# Fitting a nanobody to a molybdate regulator, one side chain at a time

The target is the molybdate transport system regulatory protein from Rhodospirillales.

Target sequence: MSSEETLNLQLRLKIRLENGTIGPGKIALLEHVEKEGSISAAGRALGVPFRRAWLLIETLNQALGRPVVQTTQGGRSGGGAKLTPLGARVVALYRGAQAQTDALRVELRESLARALDAPDS

Starting nanobody, numbered sequentially from its first residue: QVQLQESGGGLVQAGGSLRLSCAASGSTSSILLMDWDRQAPGKQRELVATISSSGGTAYADSVKGRFTISRDNAKNTVYLQMNSLKPEDTAVYYCNAHTAGGDLDFKEYWGQGTQVTVSS

Predicted structure:
Amino acid sequence: MSSEETLNLQLRLKIRLENGTIGPGKIALLEHVEKEGSISAAGRALGVPFRRAWLLIETLNQALGRPVVQTTQGGRSGGGAKLTPLGARVVALYRGAQAQTDALRVELRESLARALDAPDS
Amino acid sequence: QVQLQESGGGLVQAGGSLRLSCAASGSTSSILLMDWDRQAPGKQRELVATISSSGGTAYADSVKGRFTISRDNAKNTVYLQMNSLKPEDTAVYYCNAHTAGGDLDFKEYWGQGTQVTVSS
Repeated sequence: MSSEETLNLQLRLKIRLENGTIGPGKIALLEHVEKEGSISAAGRALGVPFRRAWLLIETLNQALGRPVVQTTQGGRSGGGAKLTPLGARVVALYRGAQAQTDALRVELRESLARALDAPDS
Repeated sequence: QVQLQESGGGLVQAGGSLRLSCAASGSTSSILLMDWDRQAPGKQRELVATISSSGGTAYADSVKGRFTISRDNAKNTVYLQMNSLKPEDTAVYYCNAHTAGGDLDFKEYWGQGTQVTVSS
């Protein structure tokens, strides 16, 4: 088994801002809000309790200083929700950065494998 | 620390209305979410309505169209307007608040509760 096949290297992108962080869990939640049309349904899709889903979104609002989700009142789907333009942009920026991080992960895995196989100098 | 004081409960006939208030004091700028929950005798506590610090709202299916949650930021007070009350709305109503403790770390505070009794 080659060193490349035995290394299961993972990278996890987290963006730290002055007032909070943006990480893969919060981004996945935003993606599901847009897909499912409500915060409650997004939480269910991710196995996140209703109250925690709302709190995680509010931490994004605080970190960014502007809302990432807008809600509508009424009886549709238990109170509808969608991303604000800022929320949609943040998801796109995070996923773009994550793609670059995935490319780095591949390079790092190969470099680490070579380091592990190298004799001490 | 956050302290919560509910008011506005009481006895009302079916079809009537009540307005609950929850005044928050202490470190109120850290509040991310405020909720109304209720607990009827012998039942589990259930979420009734929620309002986030950014103004988003959500309601339990059993109260949609009848209850409205709102906030007066100047008074640090959250309201629950309860219209078209039914006997099954009888419960102790609790205000609660969630504050940031860290990125994914939240603290929860509860009021003492206020009784709502809806007679037929």

Every structure and every outcome below was computed by a model that scores predicted interfaces; nothing was measured.

## CDR3 against the target's helices

The first variant carried H98Y, a swap in CDR3. In the starting design, the binder's His98 rested against Leu55 of the target. The swap made no real difference to the ranking, so the starting design remained the current lead. In the model, Tyr98 still touched Leu55 and added both contact and a hydrogen bond with the target's Arg51. Those extra contacts brought no predicted gain, and the model doesn't show why.

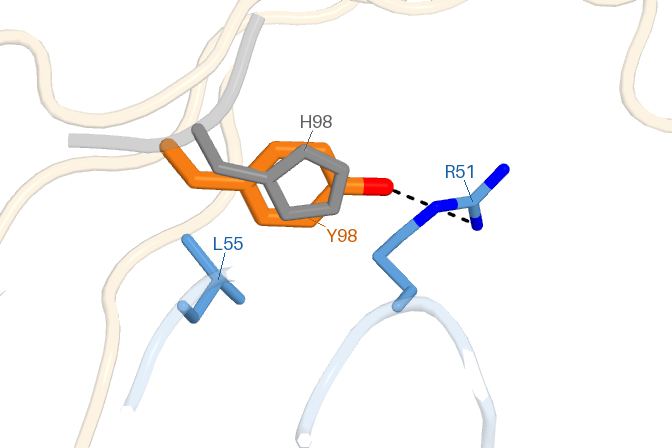
Close-up of H98Y, with the old side chain in gray, the new one in orange and the target's Arg51 and Leu55 in blue. Here and below, any dashes link polar atoms that lie close in one sampled model; only those that persist from model to model count as bonds in the text.

Next came L104E, further along CDR3. The binder's Leu104 had made only glancing contact with the target's Lys26, Arg52 and Leu56. This variant ranked better than the current lead, and the swap is expected to enhance affinity; it was carried forward. Glu104 lay against Lys26 and Leu56 and formed a salt bridge with Arg52, while its backbone also hydrogen-bonded to Arg52. A negative side chain beside two positive ones is a plausible part of the reason.

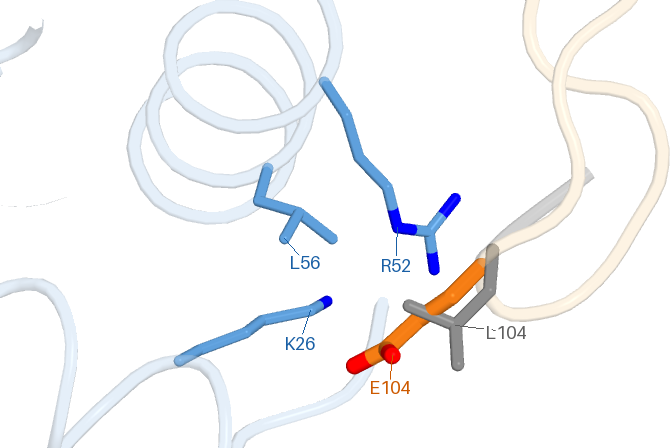
Close-up of L104E, with the target's Lys26, Arg52 and Leu56.

F106Y then changed a residue near the end of CDR3. Phe106 of the binder was nestled against Leu55, Leu56 and Thr59 of the target. With Tyr there, the variant ranked far worse than the current lead, and the swap was dropped. Tyr106 kept both leucines and gained Arg52 but lost Thr59. Elsewhere, the binder's Thr50 let go of Phe50, Ser54 lost a hydrogen bond to Asn61, and Glu104 lost its contact with Lys26. Tyr's added hydroxyl may be poorly suited to a largely greasy spot.

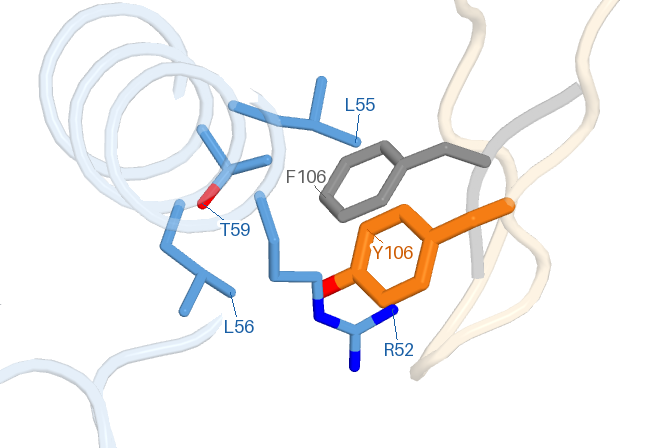
Close-up of F106Y, with the target's Arg52, Leu55, Leu56 and Thr59.

D103E lengthened an acidic CDR3 side chain by one carbon. In the current lead, the binder's Asp103 formed a salt bridge with Lys14 and a hydrogen bond with Thr21, both on the target. The variant ranked level with the lead, which stayed as it was. Glu103 kept both interactions and added some contact with the same two residues. Since the charge was unchanged, a similar ranking is unsurprising.

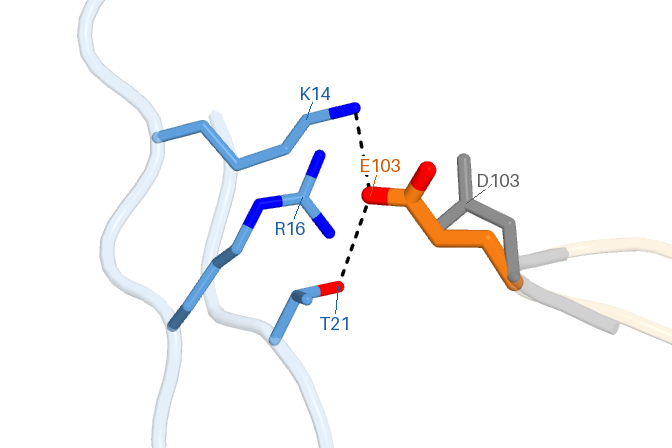
Close-up of D103E, with the target's Lys14, Arg16 and Thr21.

E104I returned to position 104, replacing the acid that bridged to the target's Arg52 with a greasy, branched side chain. The outcome was again a tie, and Glu104 stayed in the lead. Ile104 gave up the salt bridge and the contact with Lys26, but held on to Leu56 and to the backbone hydrogen bond with Arg52. The binder's Asp103 also gained contact with Thr21. Hydrophobic contact with Leu56 may make up for the lost charge pairing, so the salt bridge alone can't account for the earlier gain.

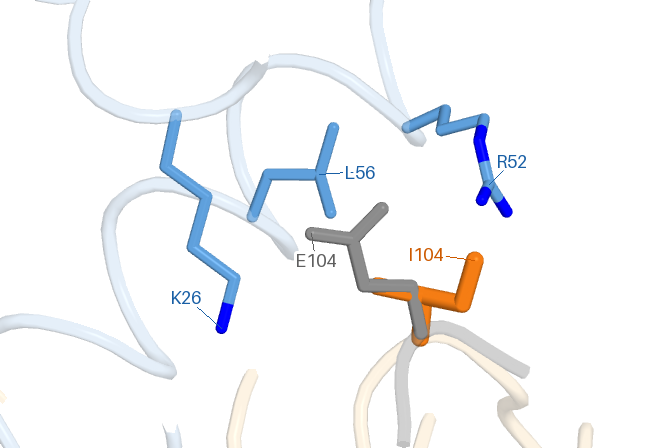
Close-up of E104I, with the target's Lys26, Arg52 and Leu56.

## From CDR1 back to CDR3

L32M was a swap in CDR1, where the binder's Leu32 sat against Leu55, Glu58 and Gln62 of the target. It left the ranking essentially unchanged and was not adopted. Met32 kept Glu58 and Gln62, exchanging Leu55 for Thr59, while the binder's Ala58 lost contact with Phe50. Leu and Met are both hydrophobic and similar in size, which probably explains the near equivalence.

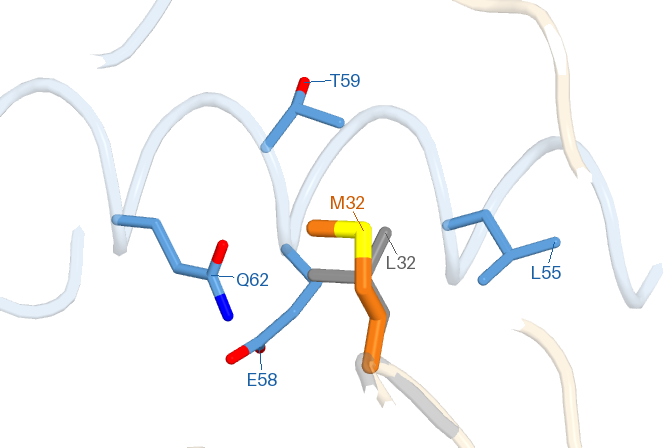
Close-up of L32M, with the target's Leu55, Glu58, Thr59 and Gln62.

E104W put a large aromatic ring where Glu104 met the target's Lys26, Arg52 and Leu56. This variant ranked worse than the current lead and is expected to reduce affinity, so Glu104 was kept. Trp104 touched Gly25 and Leu56 and retained the backbone hydrogen bond to Arg52, but the salt bridge was gone. Ile had lost that bridge too without a predicted cost, so Trp's bulk is the likelier problem.

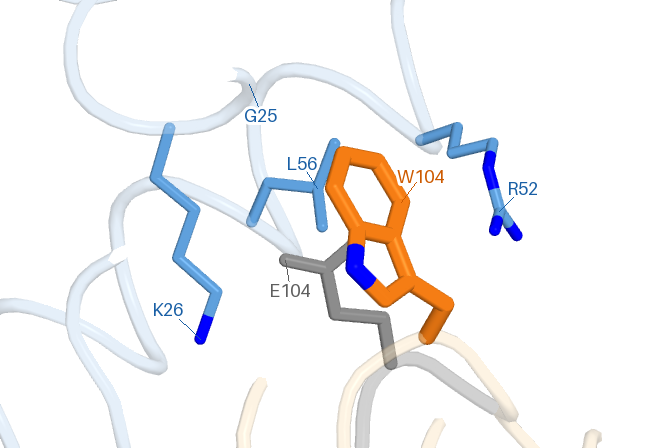
Close-up of E104W, with the target's Gly25, Lys26, Arg52 and Leu56.

## CDR2 and its neighbors

Y59L was made at the end of CDR2, where the binder's Tyr59 had no steady contact with the target. The variant ranked better than the current lead, and Leu59 was carried forward alongside Glu104. Leu59 itself only grazed the target's Gln73. Nearby, the binder's Ser54 gained contact with Asn61, and Thr57 gained contact with Gln73 and a backbone hydrogen bond to Thr71. Against that, Ala58 lost Phe50 and Asp103 lost its salt bridge with Lys14. The predicted benefit may come through these neighbors, but the contacts don't settle it.

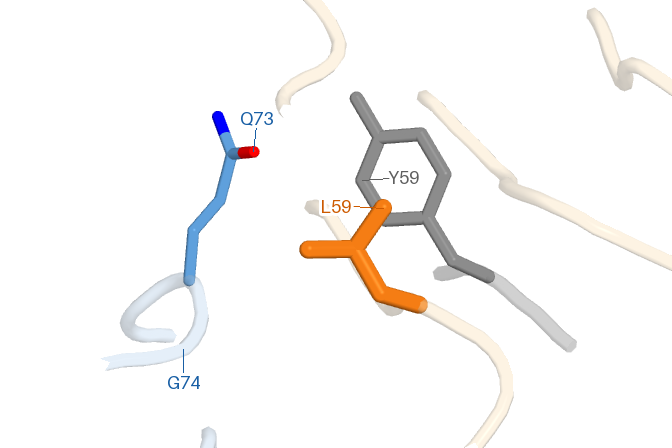
Close-up of Y59L, with the target's Gln73 and Gly74.

G56H gave a side chain to a CDR2 glycine that had only brushed against the target's Trp54 and Thr71. It ranked far worse, with a large predicted loss of affinity, and the lead kept Gly56. His56 made fuller contact with both residues, and two salt bridges appeared elsewhere: Asp103 with Lys14, and the binder's Glu108 with Arg51. But Ser53 lost a hydrogen bond to Gln62, Ser54 lost contact with Asn61, and Thr57 lost its backbone hydrogen bond to Thr71. The bulk of His may have disturbed a part of the loop that needs to stay small.

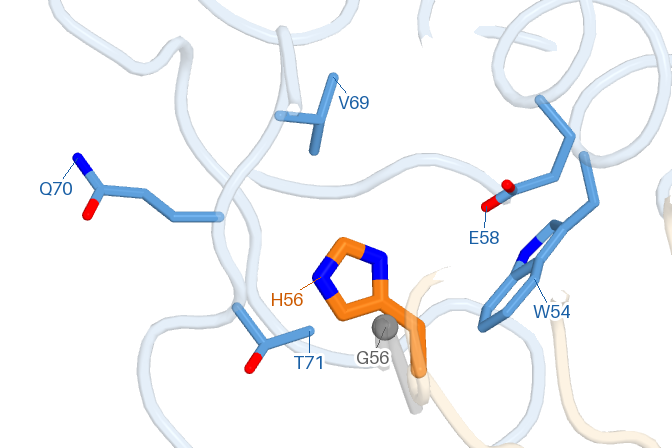
Close-up of G56H, with the target's Trp54, Glu58, Val69, Gln70 and Thr71.

## Across CDR3, CDR1 and CDR2

G101L replaced a CDR3 glycine that had no steady contact with the target. The variant ranked better than the current lead and became the new one, now holding Glu104, Leu59 and Leu101. Leu101 made no steady contact either. The one recorded change was at the binder's Asp103, whose side chain gained a hydrogen bond to the backbone of Thr21. That could contribute, but the contacts leave most of the predicted gain unexplained.

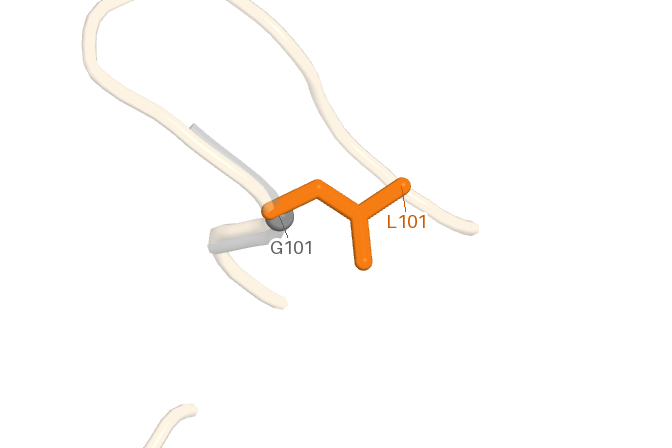
Close-up of G101L, where no target residue is close enough to be drawn.

L33Q placed a polar amide in CDR1, where the binder's Leu33 lay against Trp54 and Leu55 of the target. It ranked far worse than the current lead and was set aside. The model couldn't place this variant reliably, so there are no new contacts to interpret. A polar side chain facing two hydrophobic ones is a likely cause.

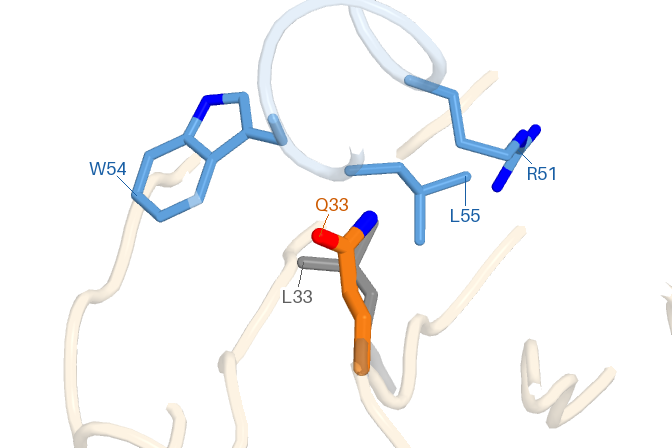
Close-up of L33Q, with the target's Arg51, Trp54 and Leu55.

T50L enlarged a CDR2 side chain that touched the target's Phe50 and Trp54. The ranking barely moved, and Thr50 was retained. Leu50 met the same two aromatic residues, although the binder's Thr57 lost its contacts with Thr71 and Gln73. Either side chain seems able to sit against this aromatic pair.

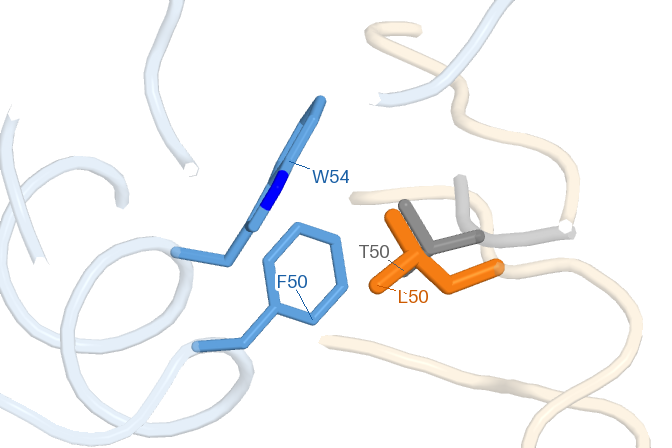
Close-up of T50L, with the target's Phe50 and Trp54.

## Around Trp54, Leu55 and Leu56

F106Y was tried again, now on a lead that also carried Leu59 and Leu101. Phe106 still rested on the target's Leu55, Leu56 and Thr59. The variant ranked worse, though not by the wide margin seen before, and Phe106 stayed. Tyr106 hydrogen-bonded to Thr59 and touched Leu55, but lost Leu56. Asp103 gained contact with Gly20, and Glu104 a salt bridge with Lys26. The new polar interactions evidently didn't offset the change in the model, perhaps because this site favors a purely hydrophobic ring.

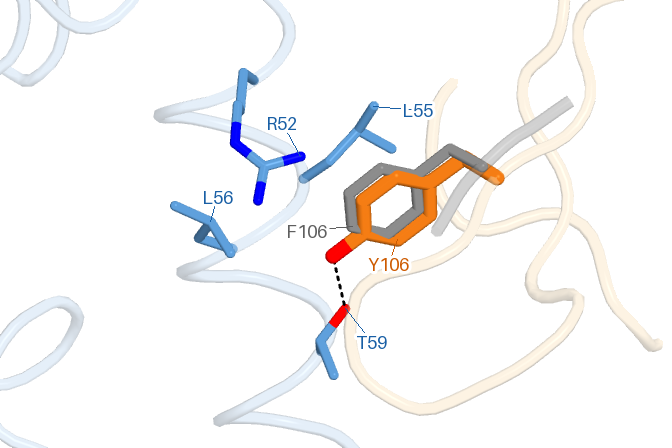
Close-up of F106Y in the later lead, with the target's Arg52, Leu55, Leu56 and Thr59.

F106R tested a long, positively charged side chain against the same Leu55, Leu56 and Thr59. It ranked far worse than the current lead and was rejected. No trustworthy placement emerged, so its contacts can't be read. Putting a charge against two leucines is the probable difficulty.

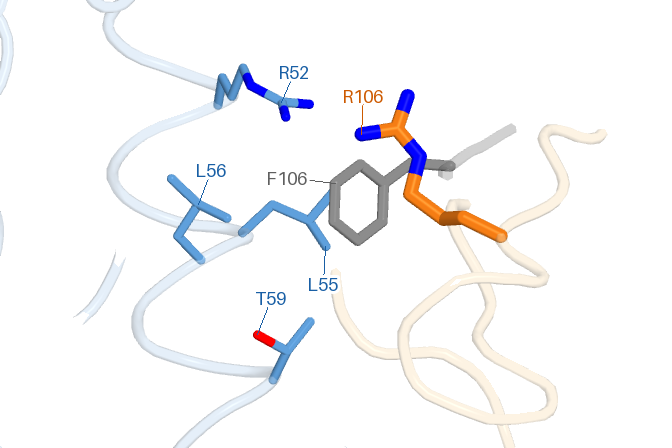
Close-up of F106R, with the target's Arg52, Leu55, Leu56 and Thr59.

L32F widened the CDR1 side chain that, in this lead, touched the target's Leu55 and Glu58. The result was a far worse ranking, and Leu32 was kept. Here too the model gave no dependable arrangement. Phe is as hydrophobic as the tolerated Met but bulkier and more rigid, so a lack of room is a reasonable guess.

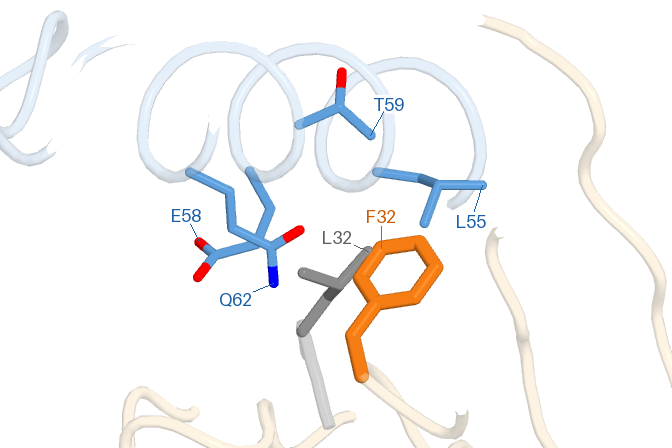
Close-up of L32F, with the target's Leu55, Glu58, Thr59 and Gln62.

S52K exchanged a small CDR2 residue for a long, positive one. The binder's Ser52 touched Trp54 and Glu58 of the target and hydrogen-bonded to Glu58. The variant ranked far worse, leaving the lead unchanged, and its position on the target was too uncertain to interpret. Lys has a charge that could suit Glu58, so its size is the likelier obstacle.

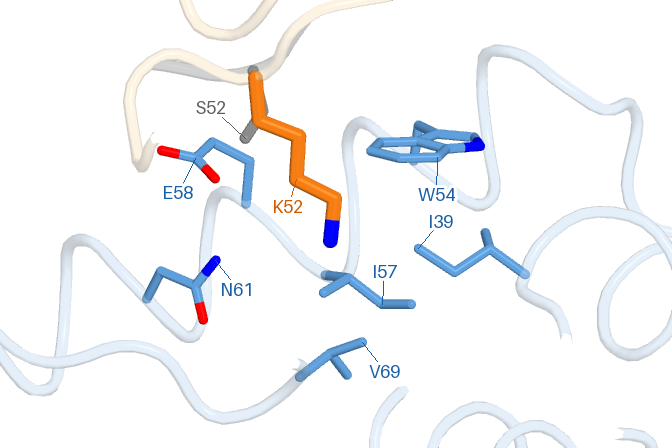
Close-up of S52K, with the variant laid onto the earlier design's pose and the target's Ile39, Trp54, Ile57, Glu58, Asn61 and Val69 shown.

## The assembled interface

The overall best was the design carrying L104E, Y59L and G101L. It ranked far better than the starting nanobody, and its interface was predicted with confidence.

Final design: QVQLQESGGGLVQAGGSLRLSCAASGSTSSILLMDWDRQAPGKQRELVATISSSGGTALADSVKGRFTISRDNAKNTVYLQMNSLKPEDTAVYYCNAHTALGDEDFKEYWGQGTQVTVSS

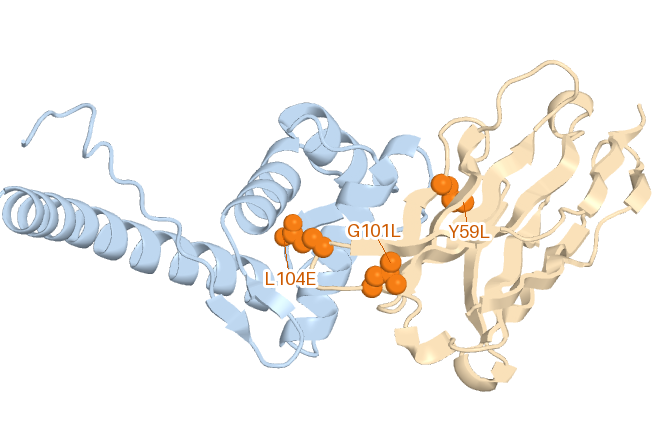
The whole final complex, with the target in pale blue, the binder in pale orange and the side chains that differ from the start as orange spheres.

## What this target wants from a binder

The predictions favor a hydrophobic core flanked by polar and charged contacts. Binder positions 33 and 106 face the target's Trp54, Leu55 and Leu56: keep Leu at 33, where Gln fared badly, and Phe at 106, where both Tyr and Arg did. Position 32 favors a slim hydrophobic side chain, Leu or Met, over Phe.

In CDR2, small residues suit positions 52 and 56, and bulk is best avoided there. Ser52, Ser53 and Ser54 all hydrogen-bond to the target's Glu58 in the final model. Position 50 accepts Thr or Leu.

At 104, Glu and Ile ranked alike, so an acid near Arg52 is useful but not essential; Trp is to be avoided. An acid at 103 works as Asp or Glu, and 98 accepts His or Tyr. Asp35 and Asp37 form salt bridges with Arg51, and Leu47 meets Phe50. None of those three was varied, so keeping them is simply the cautious choice.

Finally, Leu at 59 and 101 was predicted to help with little or no direct contact. Positions at the edge of an interface are worth testing, even when the model can't say why they matter.